# Nanobody mutations against an Ecp2 effector domain protein

The target was an Ecp2 effector protein domain-containing protein from leotiomyceta.

Target sequence: MHISLSSTVASLAALATLATPSSAFVMRIYDSGDCSGASRSVNVWDNTCATPGGFRSFTPTTYGTNHQRMYFFSPGNCGDIFNVLKEGWADGGGSLKIGTCYGFGNQVANAAASYYTA

Starting nanobody, numbered sequentially along the chain: QVQLQESGGGLVQPGGSLRLSCAASGFTVRDYFMYWVRQAPEKGLEWVSVILPGRGETYYADSVKGRFTVSRDNAKNTLYLQMNSLKPEDAAQYYCAKLEFDDDEKSRLVRGQGTQVTVSS

Co-folded model of the target and the binder:
């Protein structure tokens, strides 16, 4: 009997056509300034802006791609370069390290971008 | 060397439109955060808009949102700012700028000479 192998082939083709994963700097963000209490995980994909809502501290949990640089913005968009609270390497090559808490003092970040730097 | 040349400024009536251009050389505009910033007399630089590298997401200062549109033509290596519904408070020297990281461990804007926009009746 001829089983319609199109469903099996379609399943394999569907698996074969799944996109390669995009890379992201992943962090937990906190309402507190010391990485305590309420938190959530945020992906900042390569060359994108994330607007996850306000946060006062964060802990990186996954590095982004080589030469990606993080920018943390006070306003809720990634455009205002005059209101960057912090910047650093997303790829682990600088001061931003997985597991370490970084805060903004009494300021609140409302957006974060990962940007390829040369 | 990096070079940015703005053009398209001029005198326009309130409510009018202008299209600014920024011809770039020495780098590929698609690969960088590209900014429009402006400076009115006796004021500091003010951010106007940005287009991000790659897919080209755009962001705008609240004061221009809905009236201005930033774009680029990657084949011509040129950045544009379409300014509609111009107001007297939009009068300023407008600069095209490239965001870059330099050797002192900090990002900065590298800008051109600018083009003047004047809004008067």

Every structure and binding effect described here was predicted by computation, and none was measured.

## CDR3 at the target's Y71 and E87

The first mutant carried S107A, and predicted binding went sharply downward. In the parent sequence, the binder's S107 lay against the target's Y71 and hydrogen bonded to Y71 and E87, also reaching E87 through its backbone. Alanine, which has no hydroxyl, only grazed Y71. Some framework contacts with the target's G79 and F82 went too, suggesting that the serine helped seat the whole nanobody.

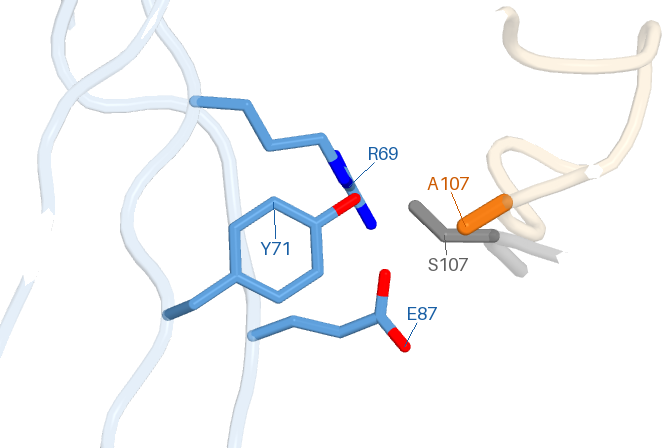
S107A, with the old side chain in gray, the new one in orange and the target's R69, Y71 and E87 in blue. Here and below, any dashes link polar atoms that lie close in one sampled model; a bond that most other predictions lack is treated as absent in the text.

With P53V and S107R in place, modelled binding fell steeply. In CDR2, valine met the target's N47 where proline had met Y115. Arginine formed a salt bridge with the target's E87 and bonded to the I81 backbone, but gave up Y71. Its length may have suited the site poorly, though neither mutation was tested alone.

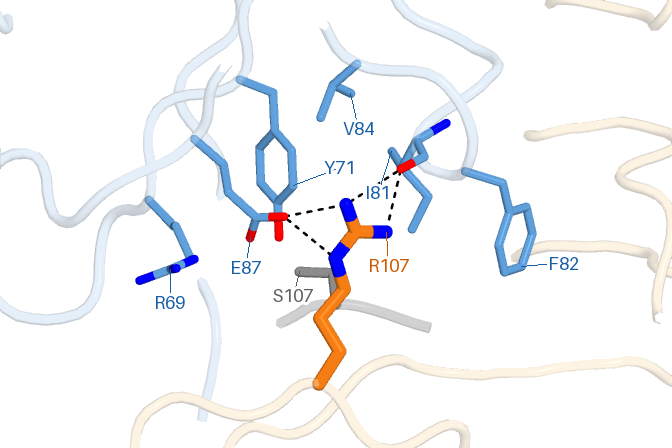
S107R among the target's Y71, I81, F82 and E87.

Incorporating S107G greatly reduced predicted affinity. Glycine kept none of the serine's hydrogen bonds and only brushed the target's E87. Together with the alanine result, this implied that small size was not enough and that the hydroxyl mattered.

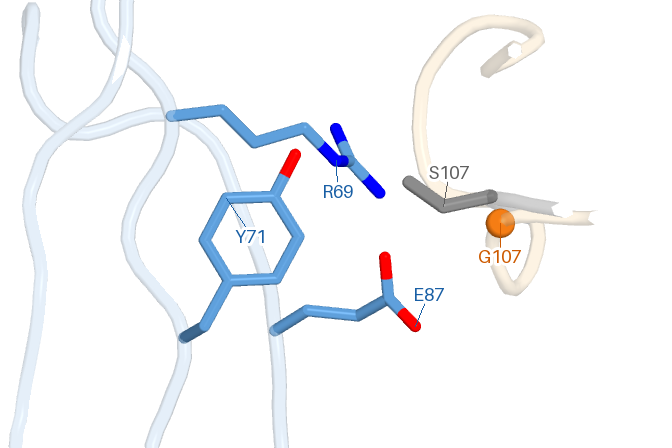
S107G beside the target's R69, Y71 and E87.

## The CDRs around the target's N77–F82 loop

Against the parent sequence, the Y35S and P53K mutant was expected to bind more weakly. Y35 in CDR1 had rested on the target's G79 and I81 and bonded to the G79 backbone, whereas serine found no lasting partner. Lysine left the target's Y115 for N47 and Y116, bonding to the Y116 backbone. Either mutation could have caused the decline.

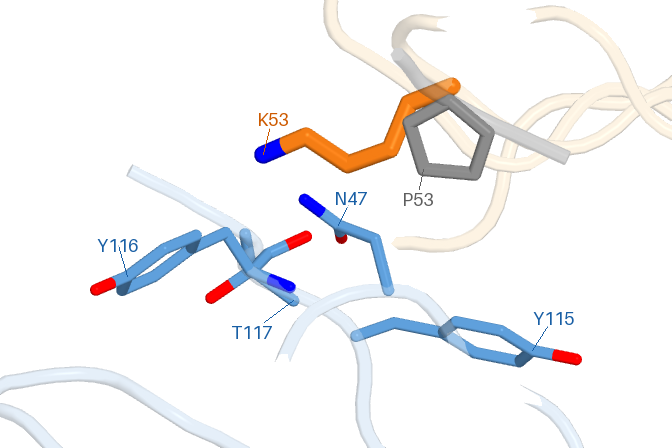
P53K near the target's N47, Y115 and Y116.

For Y35Q, predicted binding showed no clear movement. Glutamine still touched the target's I81 but lost the packing and hydrogen bond at G79, so that bond appeared dispensable. The mutation was not kept.

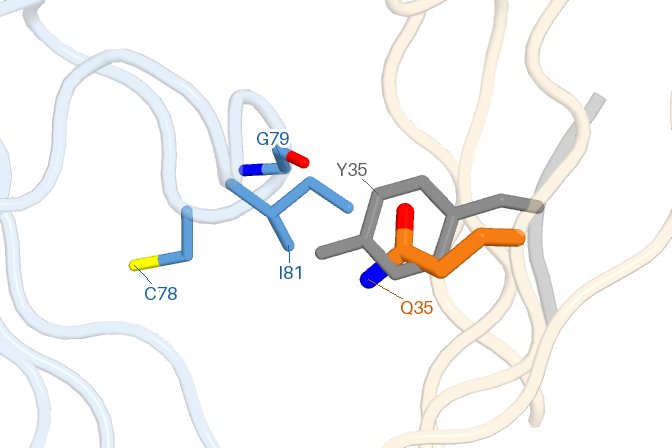
Y35Q beside the target's C78, G79 and I81.

With P53M and L99S in place, computed binding fell. Methionine lay on the target's Y116 instead of Y115. In CDR3, serine gave up the leucine's hydrophobic contact with the target's I81, a plausible cost that could not be separated from the effect of P53M.

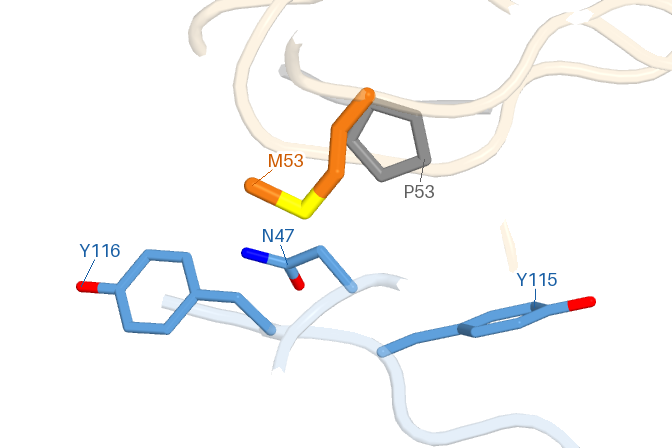
P53M near the target's N47, Y115 and Y116.

Introducing V50R and L99K cut predicted affinity severely. The original valine and leucine had covered the target's G79 and I81, respectively. Long, charged side chains probably fitted this nonpolar patch badly, but the mutant could not be placed reliably, so its contacts were unknown.

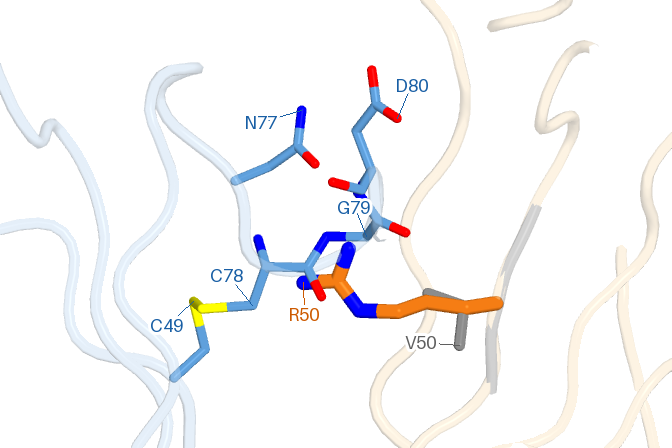
V50R, laid onto the parent's pose, by the target's C78, G79 and D80.

Compared with the parent sequence, the Y59W mutant was predicted to bind more tightly. The CDR2 tyrosine had touched the target's C49, N77 and C78. Tryptophan left N77 but spread across N47, T48, C49, C78, G79, A113 and Y115, and the binder's D62 gained a hydrogen bond to N77. The larger ring seemed to bridge the loop and neighboring strands. Y59W joined the parent sequence.

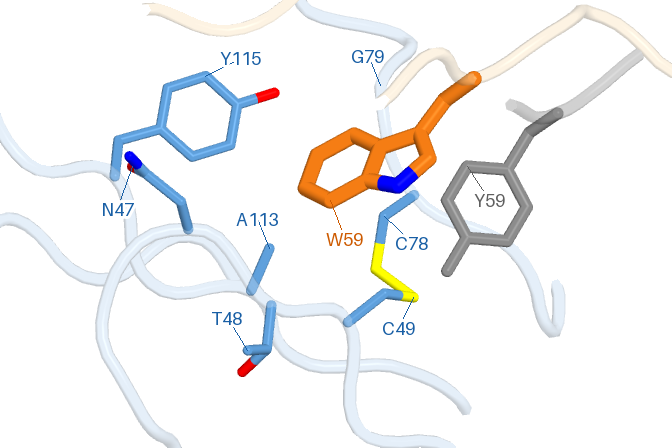
Y59W among the target's N47, T48, C49, C78, G79, A113 and Y115.

## CDR3 and CDR2 along the target's strands

S107N sent predicted binding far downward. The serine had retained its bonds to the target's Y71 and E87 in the new parent and also touched I81. No dependable binding position emerged for the asparagine mutant, suggesting that polarity alone could not replace serine's geometry.

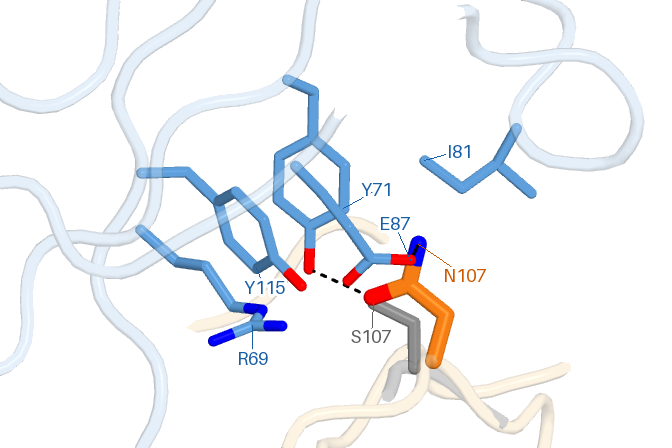
S107N near the target's Y71, I81 and E87.

With F101G in place, modelled binding stayed about level. The CDR3 phenylalanine had leaned on the target's R69, W89 and T117, while glycine made a backbone-to-backbone hydrogen bond with T117. The nanobody shifted and its Y32 reached the target's Y116, perhaps offsetting the missing ring. The parent sequence was retained.

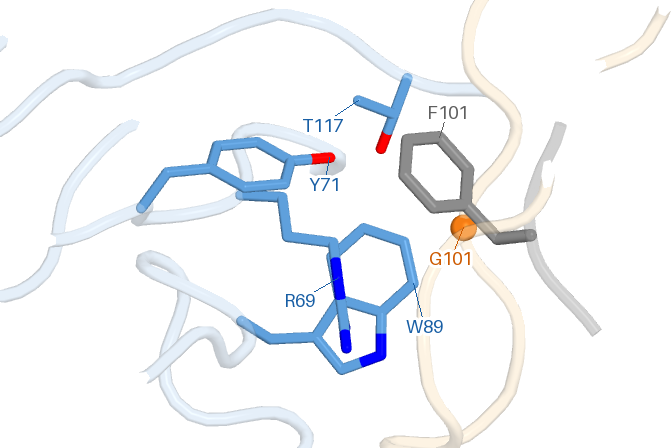
F101G beside the target's R69, W89 and T117.

Incorporating W59Y and F101I did not appreciably alter predicted affinity. In a shifted pose, tyrosine reached only the target's N77, C78 and G79, and isoleucine held R69 and T117 but not W89. Since tryptophan had earlier outperformed tyrosine, isoleucine may have compensated, although this pair could not establish that. The pair was not carried forward.

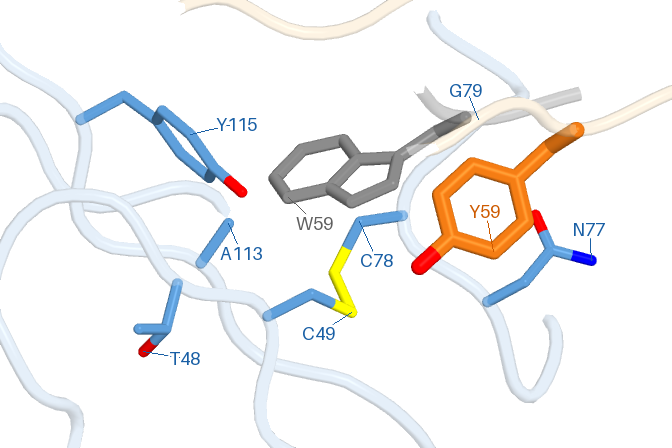
W59Y among the target's C49, N77, C78, G79 and Y115.

Set against the parent sequence, the W59S mutant was computed to bind far more weakly. Serine made no persistent contact with the target surface that tryptophan had covered, supporting the idea that this site needed a broad ring.

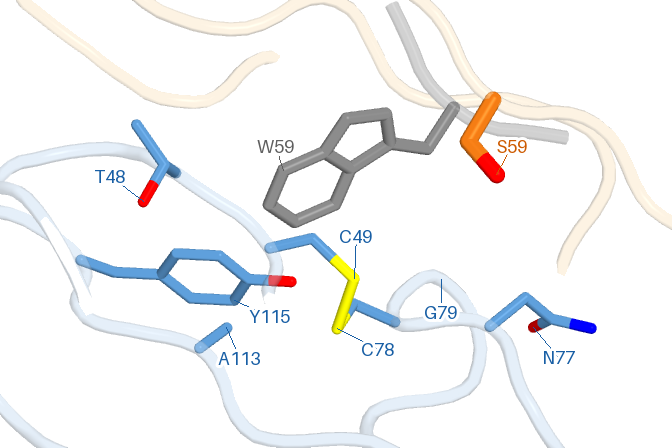
W59S near the target's T48, C49, C78 and Y115.

## Around the target's I81 and F82

For L109H, the predicted direction of binding was steeply downward. L109 in CDR3 had spanned the target's I81 and F82, but histidine kept only F82 and the nanobody moved. A polar ring was probably a poor match for these hydrophobic side chains.

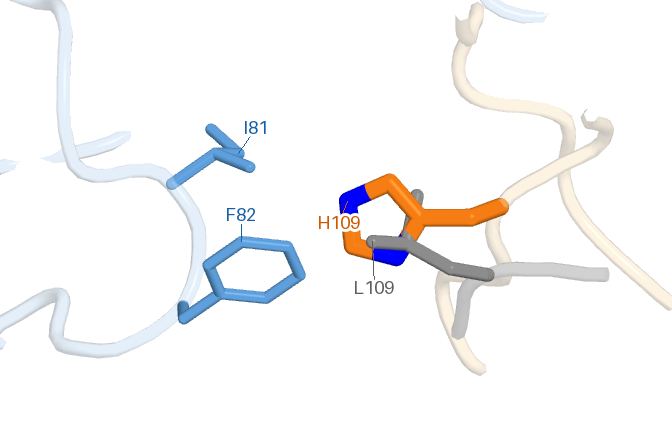
L109H beside the target's I81 and F82.

With L109P in place, expected binding fell. Proline likewise held the target's F82 and lost I81, while the binder's W59 slipped off the target's T48 and C78. Both replacements pointed to the value of leucine's reach to I81.

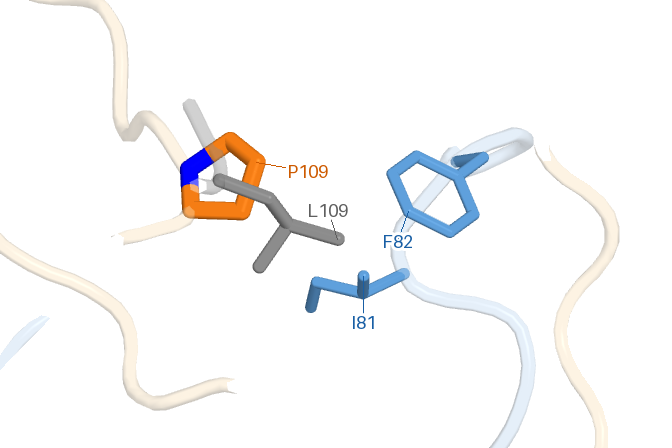
L109P beside the target's I81 and F82.

Combining Y35F with S107Y greatly lowered modelled affinity. Phenylalanine stayed on the target's I81 but lacked the hydroxyl to bond with G79 and Y115. The bulky Y107 lost the bonds to the target's Y71 and E87 and only skimmed F82. Earlier serine replacements made S107Y the likelier cause, though it was not isolated.

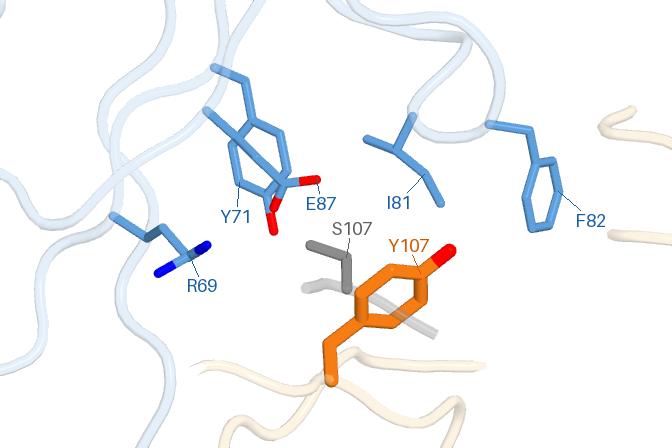
S107Y among the target's Y71, I81, F82 and E87.

## The flanks at the target's Y115 and R69

Relative to the parent sequence, the L52H mutant was predicted to bind more weakly. The CDR2 leucine had touched the target's N47, whereas histidine settled on Y115. The binder's W59 lost the target's T48, C78 and A113, so histidine may have disturbed the tryptophan's fit.

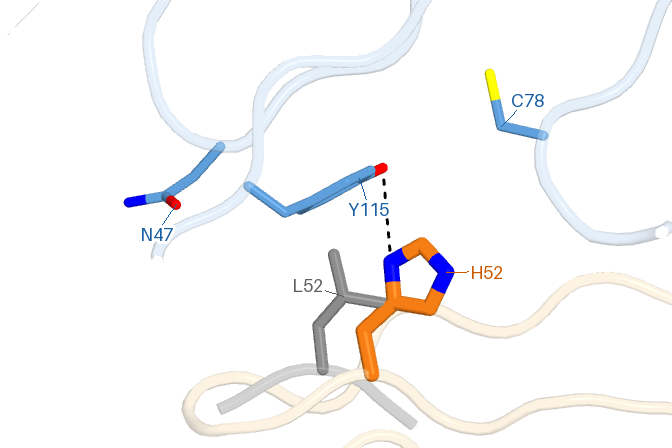
L52H near the target's N47, C78 and Y115.

F33Q and E105D together moved predicted binding upward. In CDR1, glutamine preserved the phenylalanine's contact with the target's Y115 and added a hydrogen bond to the Y116 backbone. In CDR3, aspartate kept the backbone bond to the target's R69 and the packing on W89, adding a salt bridge to R69 and a hydrogen bond to W89. The shorter acid seemed well placed, but neither mutation could be credited alone. Both entered the parent sequence.

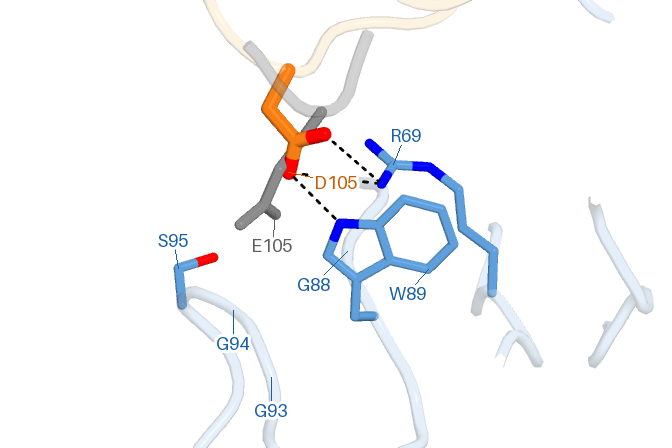
E105D near the target's R69, W89 and S95.

With D105P in place, computed binding dropped sharply. The backbone bond to the target's R69 survived, but the salt bridge and all contact with W89 disappeared. The acidic side chain therefore looked important, although proline's rigidity may also have strained the loop.

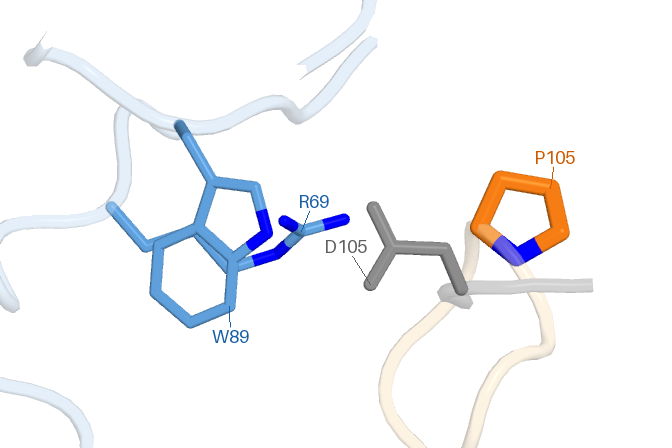
D105P beside the target's R69 and W89.

Incorporating F101I on its own boosted predicted affinity. Isoleucine touched the target's R69, W89 and T117 just as phenylalanine had, and the binder's L99 regained the target's I81. The branched side chain may have let CDR3 settle better, but the contacts explained little of the gain. The mutation was kept.

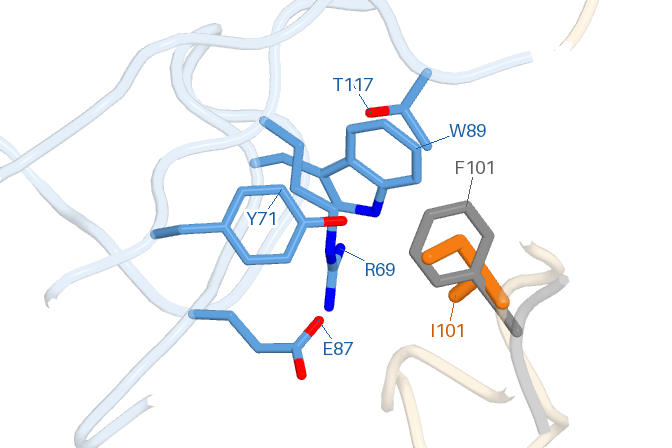
F101I among the target's R69, W89 and T117.

## The whole interface

The best design carried F33Q, Y59W, F101I and E105D, and was predicted to bind far better than the starting nanobody, with a confidently modelled interface.

Final sequence: QVQLQESGGGLVQPGGSLRLSCAASGFTVRDYQMYWVRQAPEKGLEWVSVILPGRGETWYADSVKGRFTVSRDNAKNTLYLQMNSLKPEDAAQYYCAKLEIDDDDKSRLVRGQGTQVTVSS

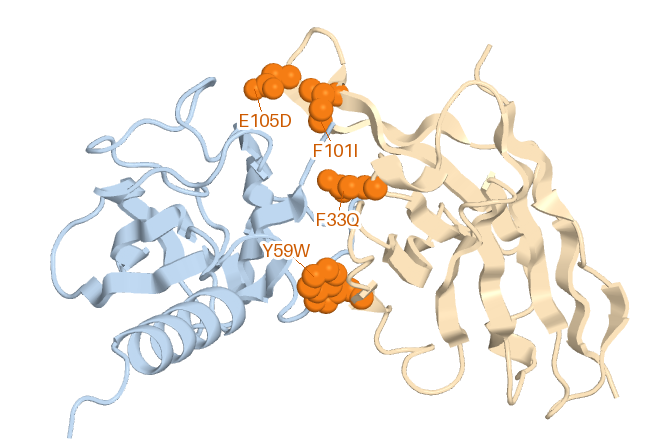
The final complex, with the target in pale blue, the binder in pale orange and the mutated side chains as orange spheres.

The predictions favored short polar side chains at the CDR3 anchors: serine at binder position 107 for the target's Y71 and E87, and aspartate at 105 for its R69 and W89. Glutamine at 33, introduced alongside that aspartate, ended up bonding to the target's Y116 backbone and T117.

They also favored hydrophobic cover for the target's N77–F82 loop. Tryptophan at binder position 59 linked the loop to nearby strands, leucines at 99 and 109 met the target's I81, and the unmutated framework residues V37, L45 and W47 surrounded its F82. Binder position 101 did not need a ring and did best with isoleucine, while 35 tolerated glutamine.

The predictions argued against every tested replacement of the binder's S107, and against serine at 59, proline at 105 or 109, and histidine at 52 or 109. Positive charges at 50 and 99 and changes to P53 also fared poorly, though these were only tested in double mutants.